# Antibody Fv mutations against a Spongiibacter STAS/SEC14 domain-containing protein

Target sequence: MNYRPHGEHKLHCDDDIITAELLGTWNAEAAEHYGRDLRAHIRRLNGRPWARIIDLRSYELHTPEVIEMGKQFAAWAADNGCAFHCYIYSNALQRDTVKAMFEDISQARDEATTMEEAVEKCRRALARAAKASGDLQRR

Starting Fv, numbered sequentially along each chain: VH: QVQLQQSGAELVRPGASVTLSCKASGYSLNDLSIHWVKQTPVHGLEWIGTILPAYNDTAYNQKFKGKAILTAGKSSSTAYMELRSLTSEDSAVYYCTGSRDHLDYWGQGTLVTVSA VL: DVVMTQTPLSLPVSLGDQASISCRSSQSLARLILYNNLHWYLQKPGQSPNLLIYKVSNRASGVPDRFSGSGSGTDFTLKISRVEAEDLGVYFCSQLLVERLTFGGGTKLEIK

Predicted complex (target, then binder):
């Protein structure tokens, strides 16, 4: 059975901060499209540390496969230059989705209520990562 | 515990194609990045390409673009590499290797011999 | 593309010697050190490569403490404090970044 994508994403890249707005109800096909688009941007960073903002305020429901794919991506991102994850959500279902996806991830994350707060948290995390790299060089 | 089992040795003629397989057990294929590596005495270890099976997404070394095609069967827990238009320079041992962040698991290697 | 250059290509030793193997990257990995993407592998004769050291300095499970890794930026070192017969083989450094791999050319550790 051929399922069409449900749900949409909008990506915005501001240098080393990648913002994703996730909208609607998602299936595996939507998650595949999102993951490929996002990874294309990450490859262009060519190993530079980056942070991501995931705006879930228009996100509704998902099939079970989407959670598993989200876990896979979060684990991959942590090992491929992601210094920080920041989630924006407005309800308990969205928060539970984030909790489920991050059960196995060891990277720094936080939540925010506005885009401005999320950007500020990402900038601080990236600055901390750059300082840590400088400190390791002096060893 | 985690194993990557590769298909057996291949003896093929120049100009033919061959498909090598790499079956994961003890771990879900969808949890791994699967990398393919060529080894020869002259060039050592060369990265061919990587597949992320969960997203059916690939990245290739430019040297091997068009030579190698990476795919994965999610239900069979198997990654595949097709090598096209074989020449004697494609004679090598080919490894699959899988990891989340470093290459923890290596297949046993598949010898490909291209001979007239 | 990052190029990894290993020296020496061949390292003759006597059992019990200290050994040191160098890996130099064509680009600084210092800004990437947070992600610890430089690894070392040992390939014994007739075997697949096996992970020895990951993320510059962390020993893989089962690797003896006579192996240590260090370095940052462009210069990385693998040291063996007291070489044993089971340590002989070819050592490779590698860098894995966003699914791109590069390998050093290898260093053959062999008996004098």
């Amino acid at each position: 059975m051929n399922y069409r994508p449900h749900g949409e994403h909008k990506l915005h890249c501001d240098d080393d901060i990648i913002t994703a707005e996730l909208l609607g109800t998602w299936n595996a096909e939507a998650a595949e499209h999102y993951g490929r688009d996002l990874r294309a941007h990450i490859r262009r960073l060519n190993g530079r540390p980056w942070a991501r903002i995931i705006d879930l305020r228009s996100y509704e429901l998902h099939t079970p496969e989407v959670i598993e794919m989200g876990k896979q991506f979060a684990a991959w991102a942590a090992d491929n230059g992601c210094a920080f994850h920041c989630y924006i959500y407005s309800n308990a279902l969205q928060r539970d989705t984030v909790k489920a996806m991050f059960e196995d991830i060891s990277q720094a994350r936080d939540e925010a209520t506005t885009m401005e707060e999320a950007v500020e948290k990402c900038r601080r995390a990236l600055a901390r990562a750059a300082k840590a790299s400088g400190d390791l060089q002096r060893r | 515990q985690v194993q990557l089992q590769q298909s057996g040795a291949e003896l093929v003629r120049p100009g033919a194609s061959v498909t090598l397989s790499c079956k994961a057990s003890g771990y879900s294929l969808n949890d791994l990045s699967i990398h393919w590596v060529k080894q020869t005495p002259v060039h050592g270890l060369e990265w061919i390409g990587t597949i992320l099976p969960a997203y059916n997404d690939t990245a290739y070394n430019q040297k091997f673009k068009g030579k190698a095609i990476l795919t994965a069967g999610k239900s069979s827990s198997t990654a595949y590499m097709e090598l096209r238009s074989l020449t004697s320079e494609d004679s090598a041992v080919y490894y699959c290797t899988g990891s989340r962040d470093h290459l923890d698991y290596w297949g046993q290697g598949t010898l490909v011999t291209v001979s007239a | 593309d990052v190029v990894m250059t290993q020296t020496p290509l061949s390292l003759p030793v006597s059992l019990g010697d200290q050994a040191s193997i160098s890996c130099r990257s064509s680009q600084s990995l210092a800004r990437l050190i947070l992600y610890n993407n430089l690894h070392w592998y040992l390939q014994k004769p007739g075997q697949s490569p096996n992970l020895l050291i990951y993320k510059v300095s962390n020993r893989a499970s089962g690797v003896p403490d006579r192996f240590s890794g260090s370095g940052s930026g462009t210069d990385f070192t693998l040291k063996i404090s007291r070489v044993e017969a089971e340590d002989l083989g070819v050592y490779f450094c590698s860098q894995l970044l966003v699914e791109r791999l590069t390998f050093g050319g290898g260093t053959k550790l062999e008996i004098k």

All structures and binding changes here are computed predictions, not laboratory measurements.

## VH Asp57Gln

Following VH Asp57Gln, the target is predicted to be bound far worse than by the parent sequence. In CDR-H2, VH Asp57 forms salt bridges with target Arg39 and Arg43. Neutral glutamine yields no reliable pose, suggesting that this basic helical patch needs a countercharge. Aspartate stays.

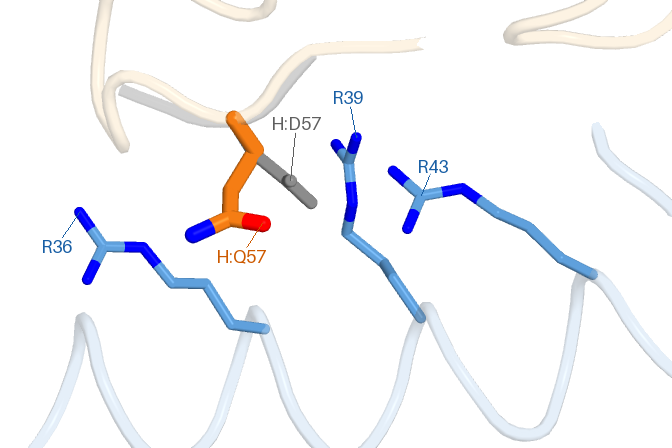
VH Asp57Gln overlaid on the parent pose near Arg36, Arg39 and Arg43, with the old side chain gray, the new one orange and target residues blue. Dashes in these pictures mark polar contacts in a single prediction; some don't hold up in repeat predictions, and the text doesn't count them.

## VH Asp31Leu + VL Ile33Val

What this pair does, basically, is boost predicted binding. In CDR-H1, leucine trades aspartate's hydrogen bond to target Gln72 for packing against Glu68 and Lys71, whose aliphatic stems may suit it. In CDR-L1, isoleucine only grazes target Ser133, whereas valine rests on the Asn80–Gly81 loop. Either mutation could be responsible, and both join the parent sequence.

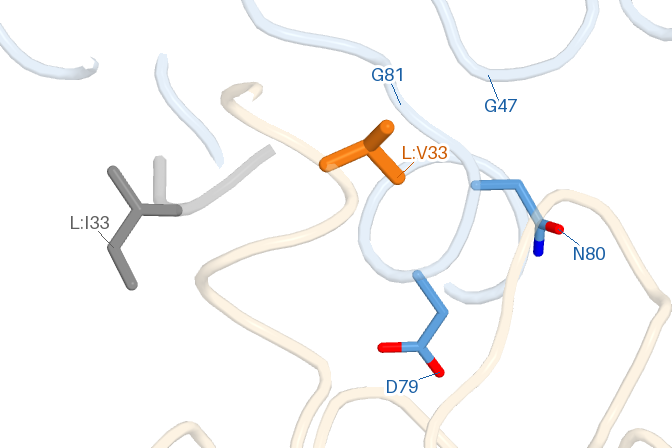
VL Ile33Val beside target Asp79, Asn80 and Gly81.

## VH Leu32Val + VL Asn37Asp

The predicted change in binding is a large decrease, with no dependable pose. VH Leu32 has little target contact, while VL Asn37 hydrogen-bonds to the backbone of target Asp79. Aspartate there might be repelled, though the two mutations cannot be separated. Neither is kept.

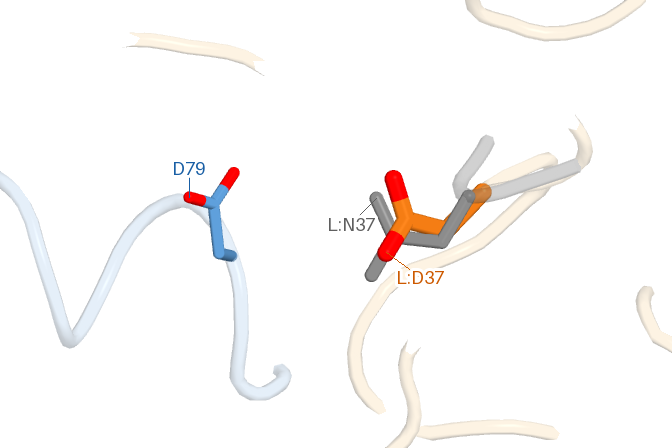
VL Asn37Asp overlaid on the parent pose near target Asp79.

## VH Tyr55Phe + VH Asp101Tyr + VL Leu32Pro

With these mutations, the target is expected to be bound far better than by the parent sequence. VH Phe55 gives up tyrosine's hydrogen bond to the target Met69 backbone but lies against helical residues including Ala31, Gly35, Met69 and Phe73, a largely nonpolar site.

In CDR-H3, a loosely engaged aspartate near acidic target Asp79 and Asp104 becomes a tyrosine that contacts Ala78 and Ile105 and hydrogen-bonds to the Ser106 backbone. VL Pro32 reaches target Pro49, Ala129, Ala130 and Ser133, where leucine only brushes Ser133. Better nonpolar contact plausibly explains the joint gain, and all three carry forward.

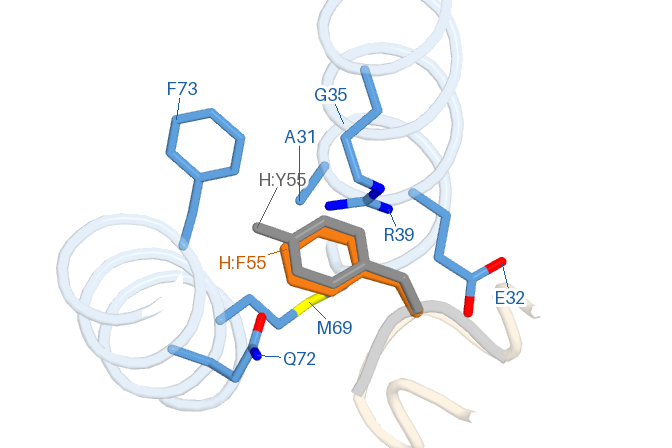
VH Tyr55Phe among target Ala31, Gly35, Arg39, Met69 and Phe73.

## VH Ser28Lys + VH Asn56Ala

These mutations sharply reduce predicted binding. VH Lys28 replaces serine's hydrogen bond to target Glu68 with a salt bridge, but VH Asn30 and Leu31 lose hold of that glutamate. VH position 56 makes no steady contact before or after. The new charge pair may displace a better arrangement, and the design is dropped.

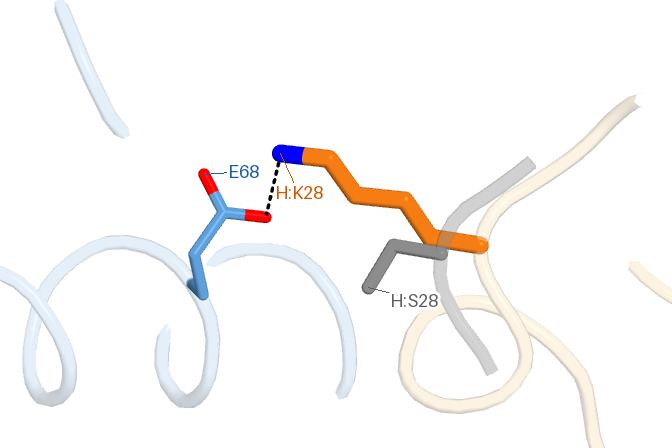
VH Ser28Lys beside target Glu68.

## VH Ser33Gly + VL Leu34Phe

The computed result is a large decrease in binding. VL Leu34 rests on target Asp79, Asn80 and Gly81, while phenylalanine finds no stable contact, perhaps because its rigid ring fits poorly. VH position 33 remains marginal, though glycine could loosen its loop. Both are discarded.

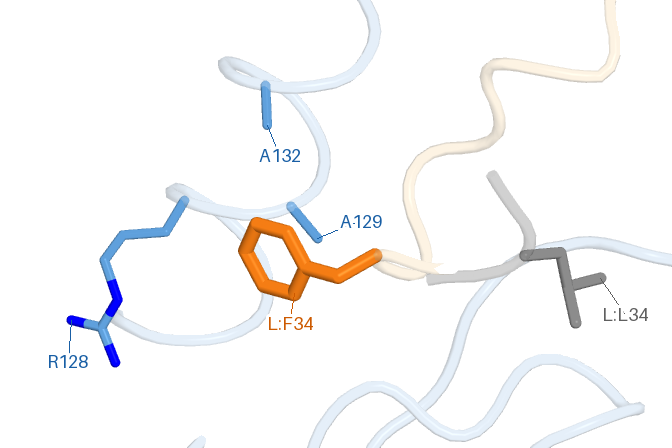
VL Leu34Phe with target Arg128, Ala129 and Ala132.

## VH Leu31Val + VH Leu32Ser

After these mutations, the target is predicted to be bound far worse than by the parent sequence. VH Val31 loses leucine's packing on target Glu68 and Lys71, possibly for lack of reach. VH position 32 only skims target Gln72 either way, yet could share the blame. Both leucines stay.

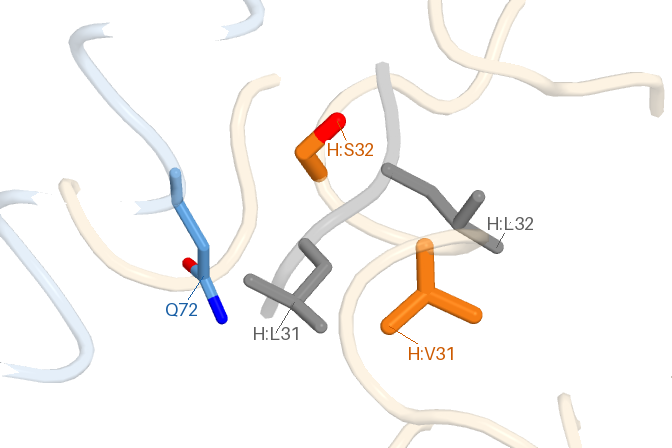
VH Leu31Val + VH Leu32Ser near target Gln72.

## VH Arg100Tyr

This CDR-H3 mutation boosts predicted binding. Arginine contacts target Lys71 and Ala75 and forms a salt bridge with Asp104. Tyrosine keeps that packing while lying against Asp104 and hydrogen-bonding to it. A neutral ring may sit more comfortably beside the lysine. Although VH Asp57 loses its bridge to target Arg39, this design becomes the parent sequence.

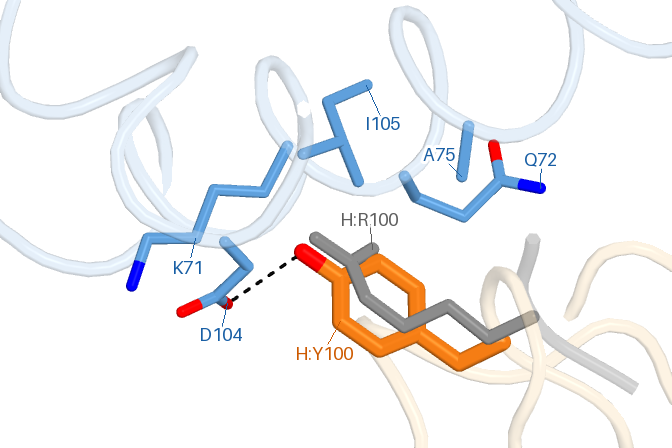
VH Arg100Tyr among target Lys71, Ala75 and Asp104.

## VH Tyr100Phe + VL Leu34Met

Predicted binding shows essentially no change. VH Phe100 retains target Lys71 and Ala75 but loses Asp104. VL Met34 keeps leucine's contacts and adds target Gly47. The ring may matter more than its hydroxyl, unless methionine offsets a loss. The parent sequence stands.

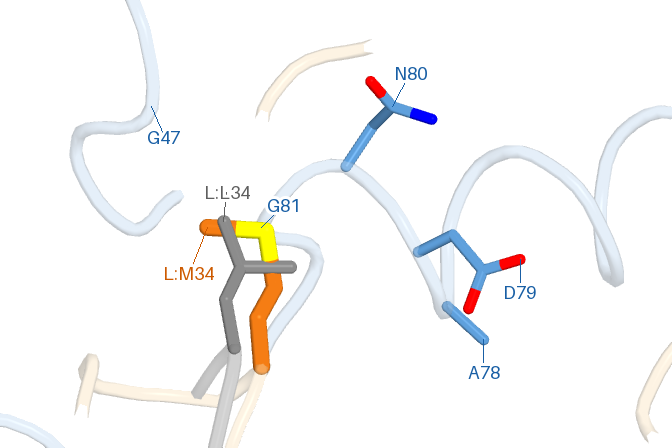
VL Leu34Met beside target Gly47, Asp79, Asn80 and Gly81.

## VH Leu31Asp + VH Tyr101Asp + VL Pro32Leu

Following these reversions, modelled binding is far weaker than for the parent sequence, and no trustworthy pose emerges. They remove side chains that pack on target Glu68 and Lys71, Ile105, and Pro49 and Ser133, respectively. Returning aspartates to acidic surroundings may add to the cost. None is kept.

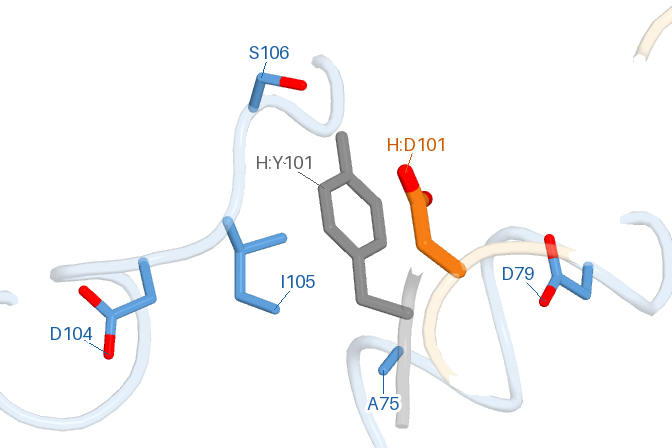
VH Tyr101Asp with target Asp79, Asp104 and Ile105.

## VH Asn30His + VH Phe55Val + VL Val33Leu

Together these greatly reduce predicted binding. VH His30 still touches target Glu68 but lacks asparagine's hydrogen bonds to Glu65 and Glu68. VH Val55 surrenders most of the ring's packing, probably being too small. VL Leu33 shifts from target Pro49 and Gly81 toward Cys82 and Ala129. Their individual costs are unknown, and all are dropped.

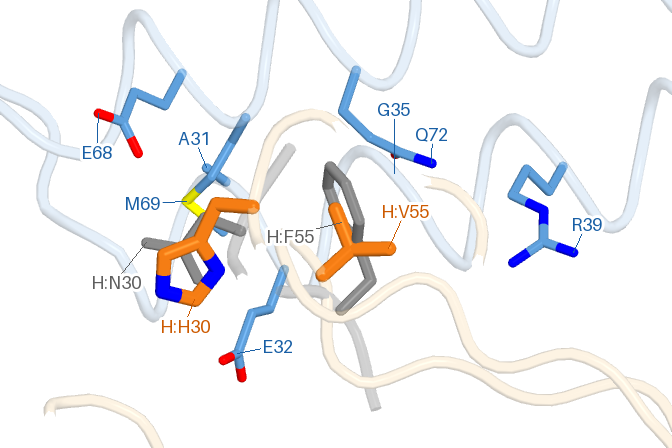
VH Phe55Val + VH Asn30His near target Glu32, Glu68 and Met69.

## VL Val33Lys + VL Asn37Lys + VL Val98Phe

The expected effect on binding is a large decrease. VL Lys37, replacing a barely engaged asparagine, gains a salt bridge to target Asp79. In CDR-L3, VL Phe98 leaves valine's site at target Asn46 and Gly47 for Ile42, Arg43, Trp76 and Asn80. However, VL Lys33 abandons target Pro49, Gly81 and Ala83, a patch probably ill-suited to charge. The parent sequence is retained.

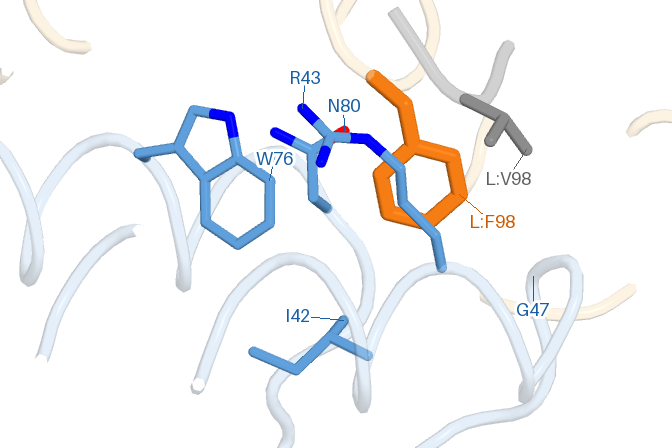
VL Val98Phe near target Ile42, Arg43, Trp76 and Asn80.

## VH Leu32Thr + VH Tyr100His + VL Val98Ser

With this set, the target is predicted to be bound far worse than by the parent sequence. The smaller, more polar VH His100 loses tyrosine's grip on target Lys71, Ala75 and Asp104. VL Ser98 swaps packing for a hydrogen bond to the target Gly47 backbone. VH Thr32 makes no steady contact, and nearby hydrogen bonds to target Glu65 and Glu68 vanish. Any of these changes could contribute, and none carries forward.

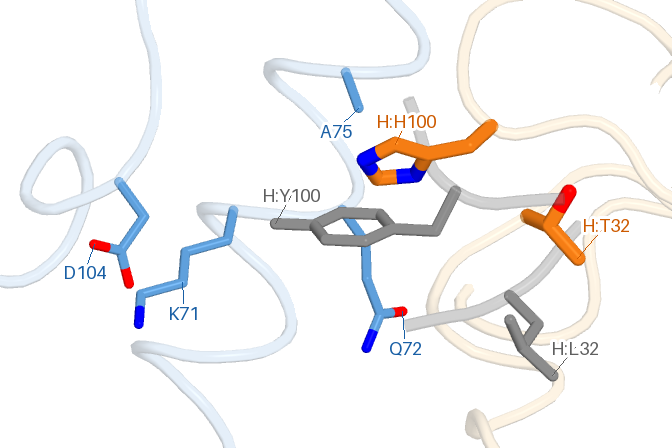
VH Tyr100His + VH Leu32Thr near target Lys71, Gln72, Ala75 and Asp104.

## VH Leu32Ser

On its own, this mutation steeply reduces predicted binding. Neither side chain makes much target contact, so direct interactions do not explain it. VH Ser28 and Asn30 lose hydrogen bonds to target Glu68 and Glu65, respectively, suggesting that leucine supports the shape of CDR-H1. That would also fit the earlier designs with valine, serine or threonine here. Leucine stays.

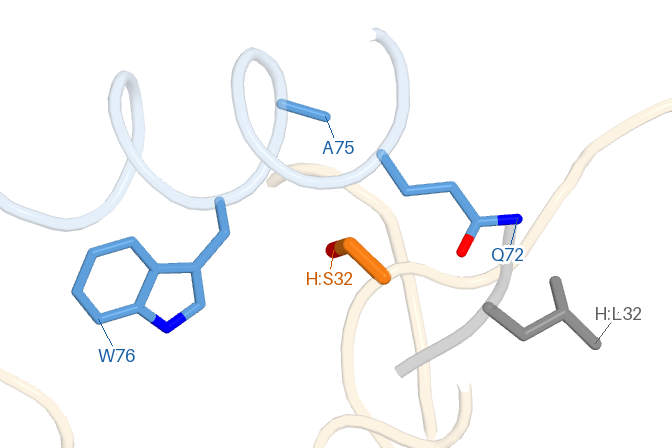
VH Leu32Ser near target Gln72, Ala75 and Trp76.

## VH Asn30Ser + VH Ser33Arg + VH Phe55Thr

The predicted binding change is a large decrease, without a credible pose. In the parent sequence, VH Asn30 hydrogen-bonds to target Glu65 and Glu68, VH Ser33 does so to Gln72, and VH Phe55 packs broadly. The smaller replacements may underfill their sites while arginine crowds its own. All are discarded.

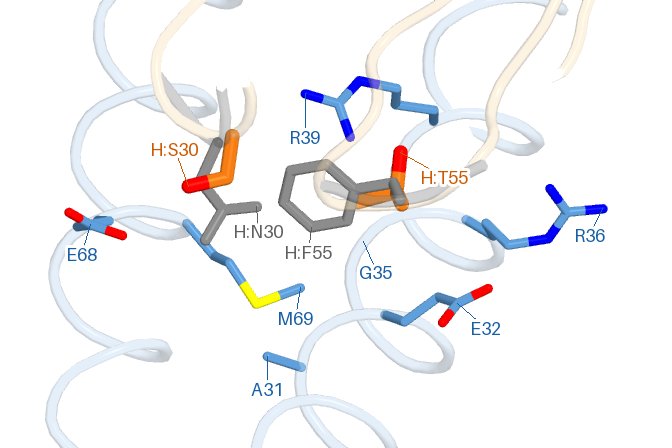
VH Phe55Thr + VH Asn30Ser overlaid on the parent pose near target Gly35, Glu68 and Met69.

## VH Tyr100Arg + VH Tyr101Asp

Following these reversions, the target is expected to be bound far worse than by the parent sequence. VH Arg100 only grazes target Asp79, losing tyrosine's contacts with Lys71, Ala75 and Asp104. VH Asp101 leaves target Ile105 and, despite a backbone hydrogen bond, sits close to the like-charged Asp79. Lost packing and repulsion probably combine. Both tyrosines stay.

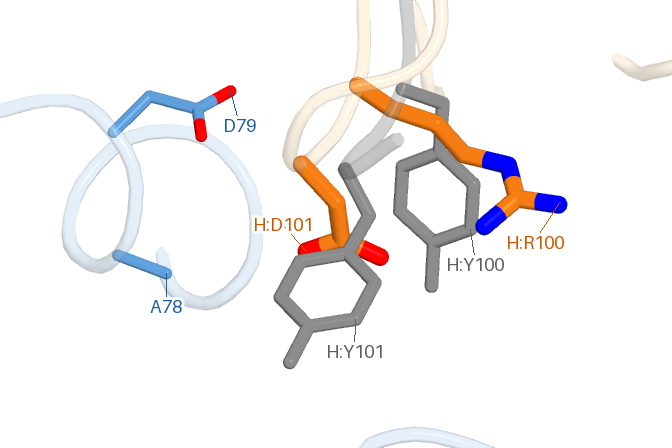
VH Tyr101Asp + VH Tyr100Arg near target Ala78 and Asp79.

## What the predictions favor

The best design carries VH Asp31Leu + VH Tyr55Phe + VH Arg100Tyr + VH Asp101Tyr + VL Leu32Pro + VL Ile33Val. It has a confidently modelled interface and far better predicted binding than the starting Fv.

Its sequence: VH: QVQLQQSGAELVRPGASVTLSCKASGYSLNLLSIHWVKQTPVHGLEWIGTILPAFNDTAYNQKFKGKAILTAGKSSSTAYMELRSLTSEDSAVYYCTGSYYHLDYWGQGTLVTVSA VL: DVVMTQTPLSLPVSLGDQASISCRSSQSLARPVLYNNLHWYLQKPGQSPNLLIYKVSNRASGVPDRFSGSGSGTDFTLKISRVEAEDLGVYFCSQLLVERLTFGGGTKLEIK

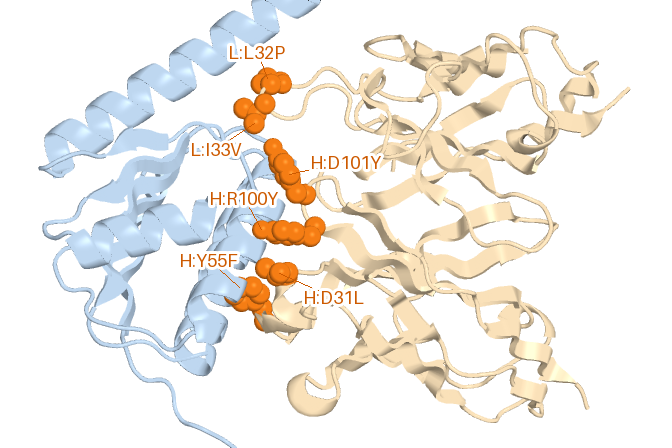
The final complex, with the target pale blue, the Fv pale orange and side chains that differ from the start as orange spheres.

The predictions favor aromatic rings at VH 55 against the target's Ala31, Gly35 and Met69, at VH 100 against Lys71 and Ala75, and at VH 101 against Ile105. They favor nonpolar side chains at VL 32–34 along the target's Pro49 and Asp79–Ala83 region. VH Asp57 and VL Glu99 supply negative charge to target Arg43, while VH Ser28, Asn30 and Leu31 engage the Glu65–Lys71 stretch, apparently supported by VH Leu32.

Single mutations argue against neutralizing VH Asp57 or replacing VH Leu32 with a small polar residue. Combined designs, less conclusively, argue against shrinking VH Phe55, placing acids near target Asp79, and pursuing new salt bridges at the expense of existing packing.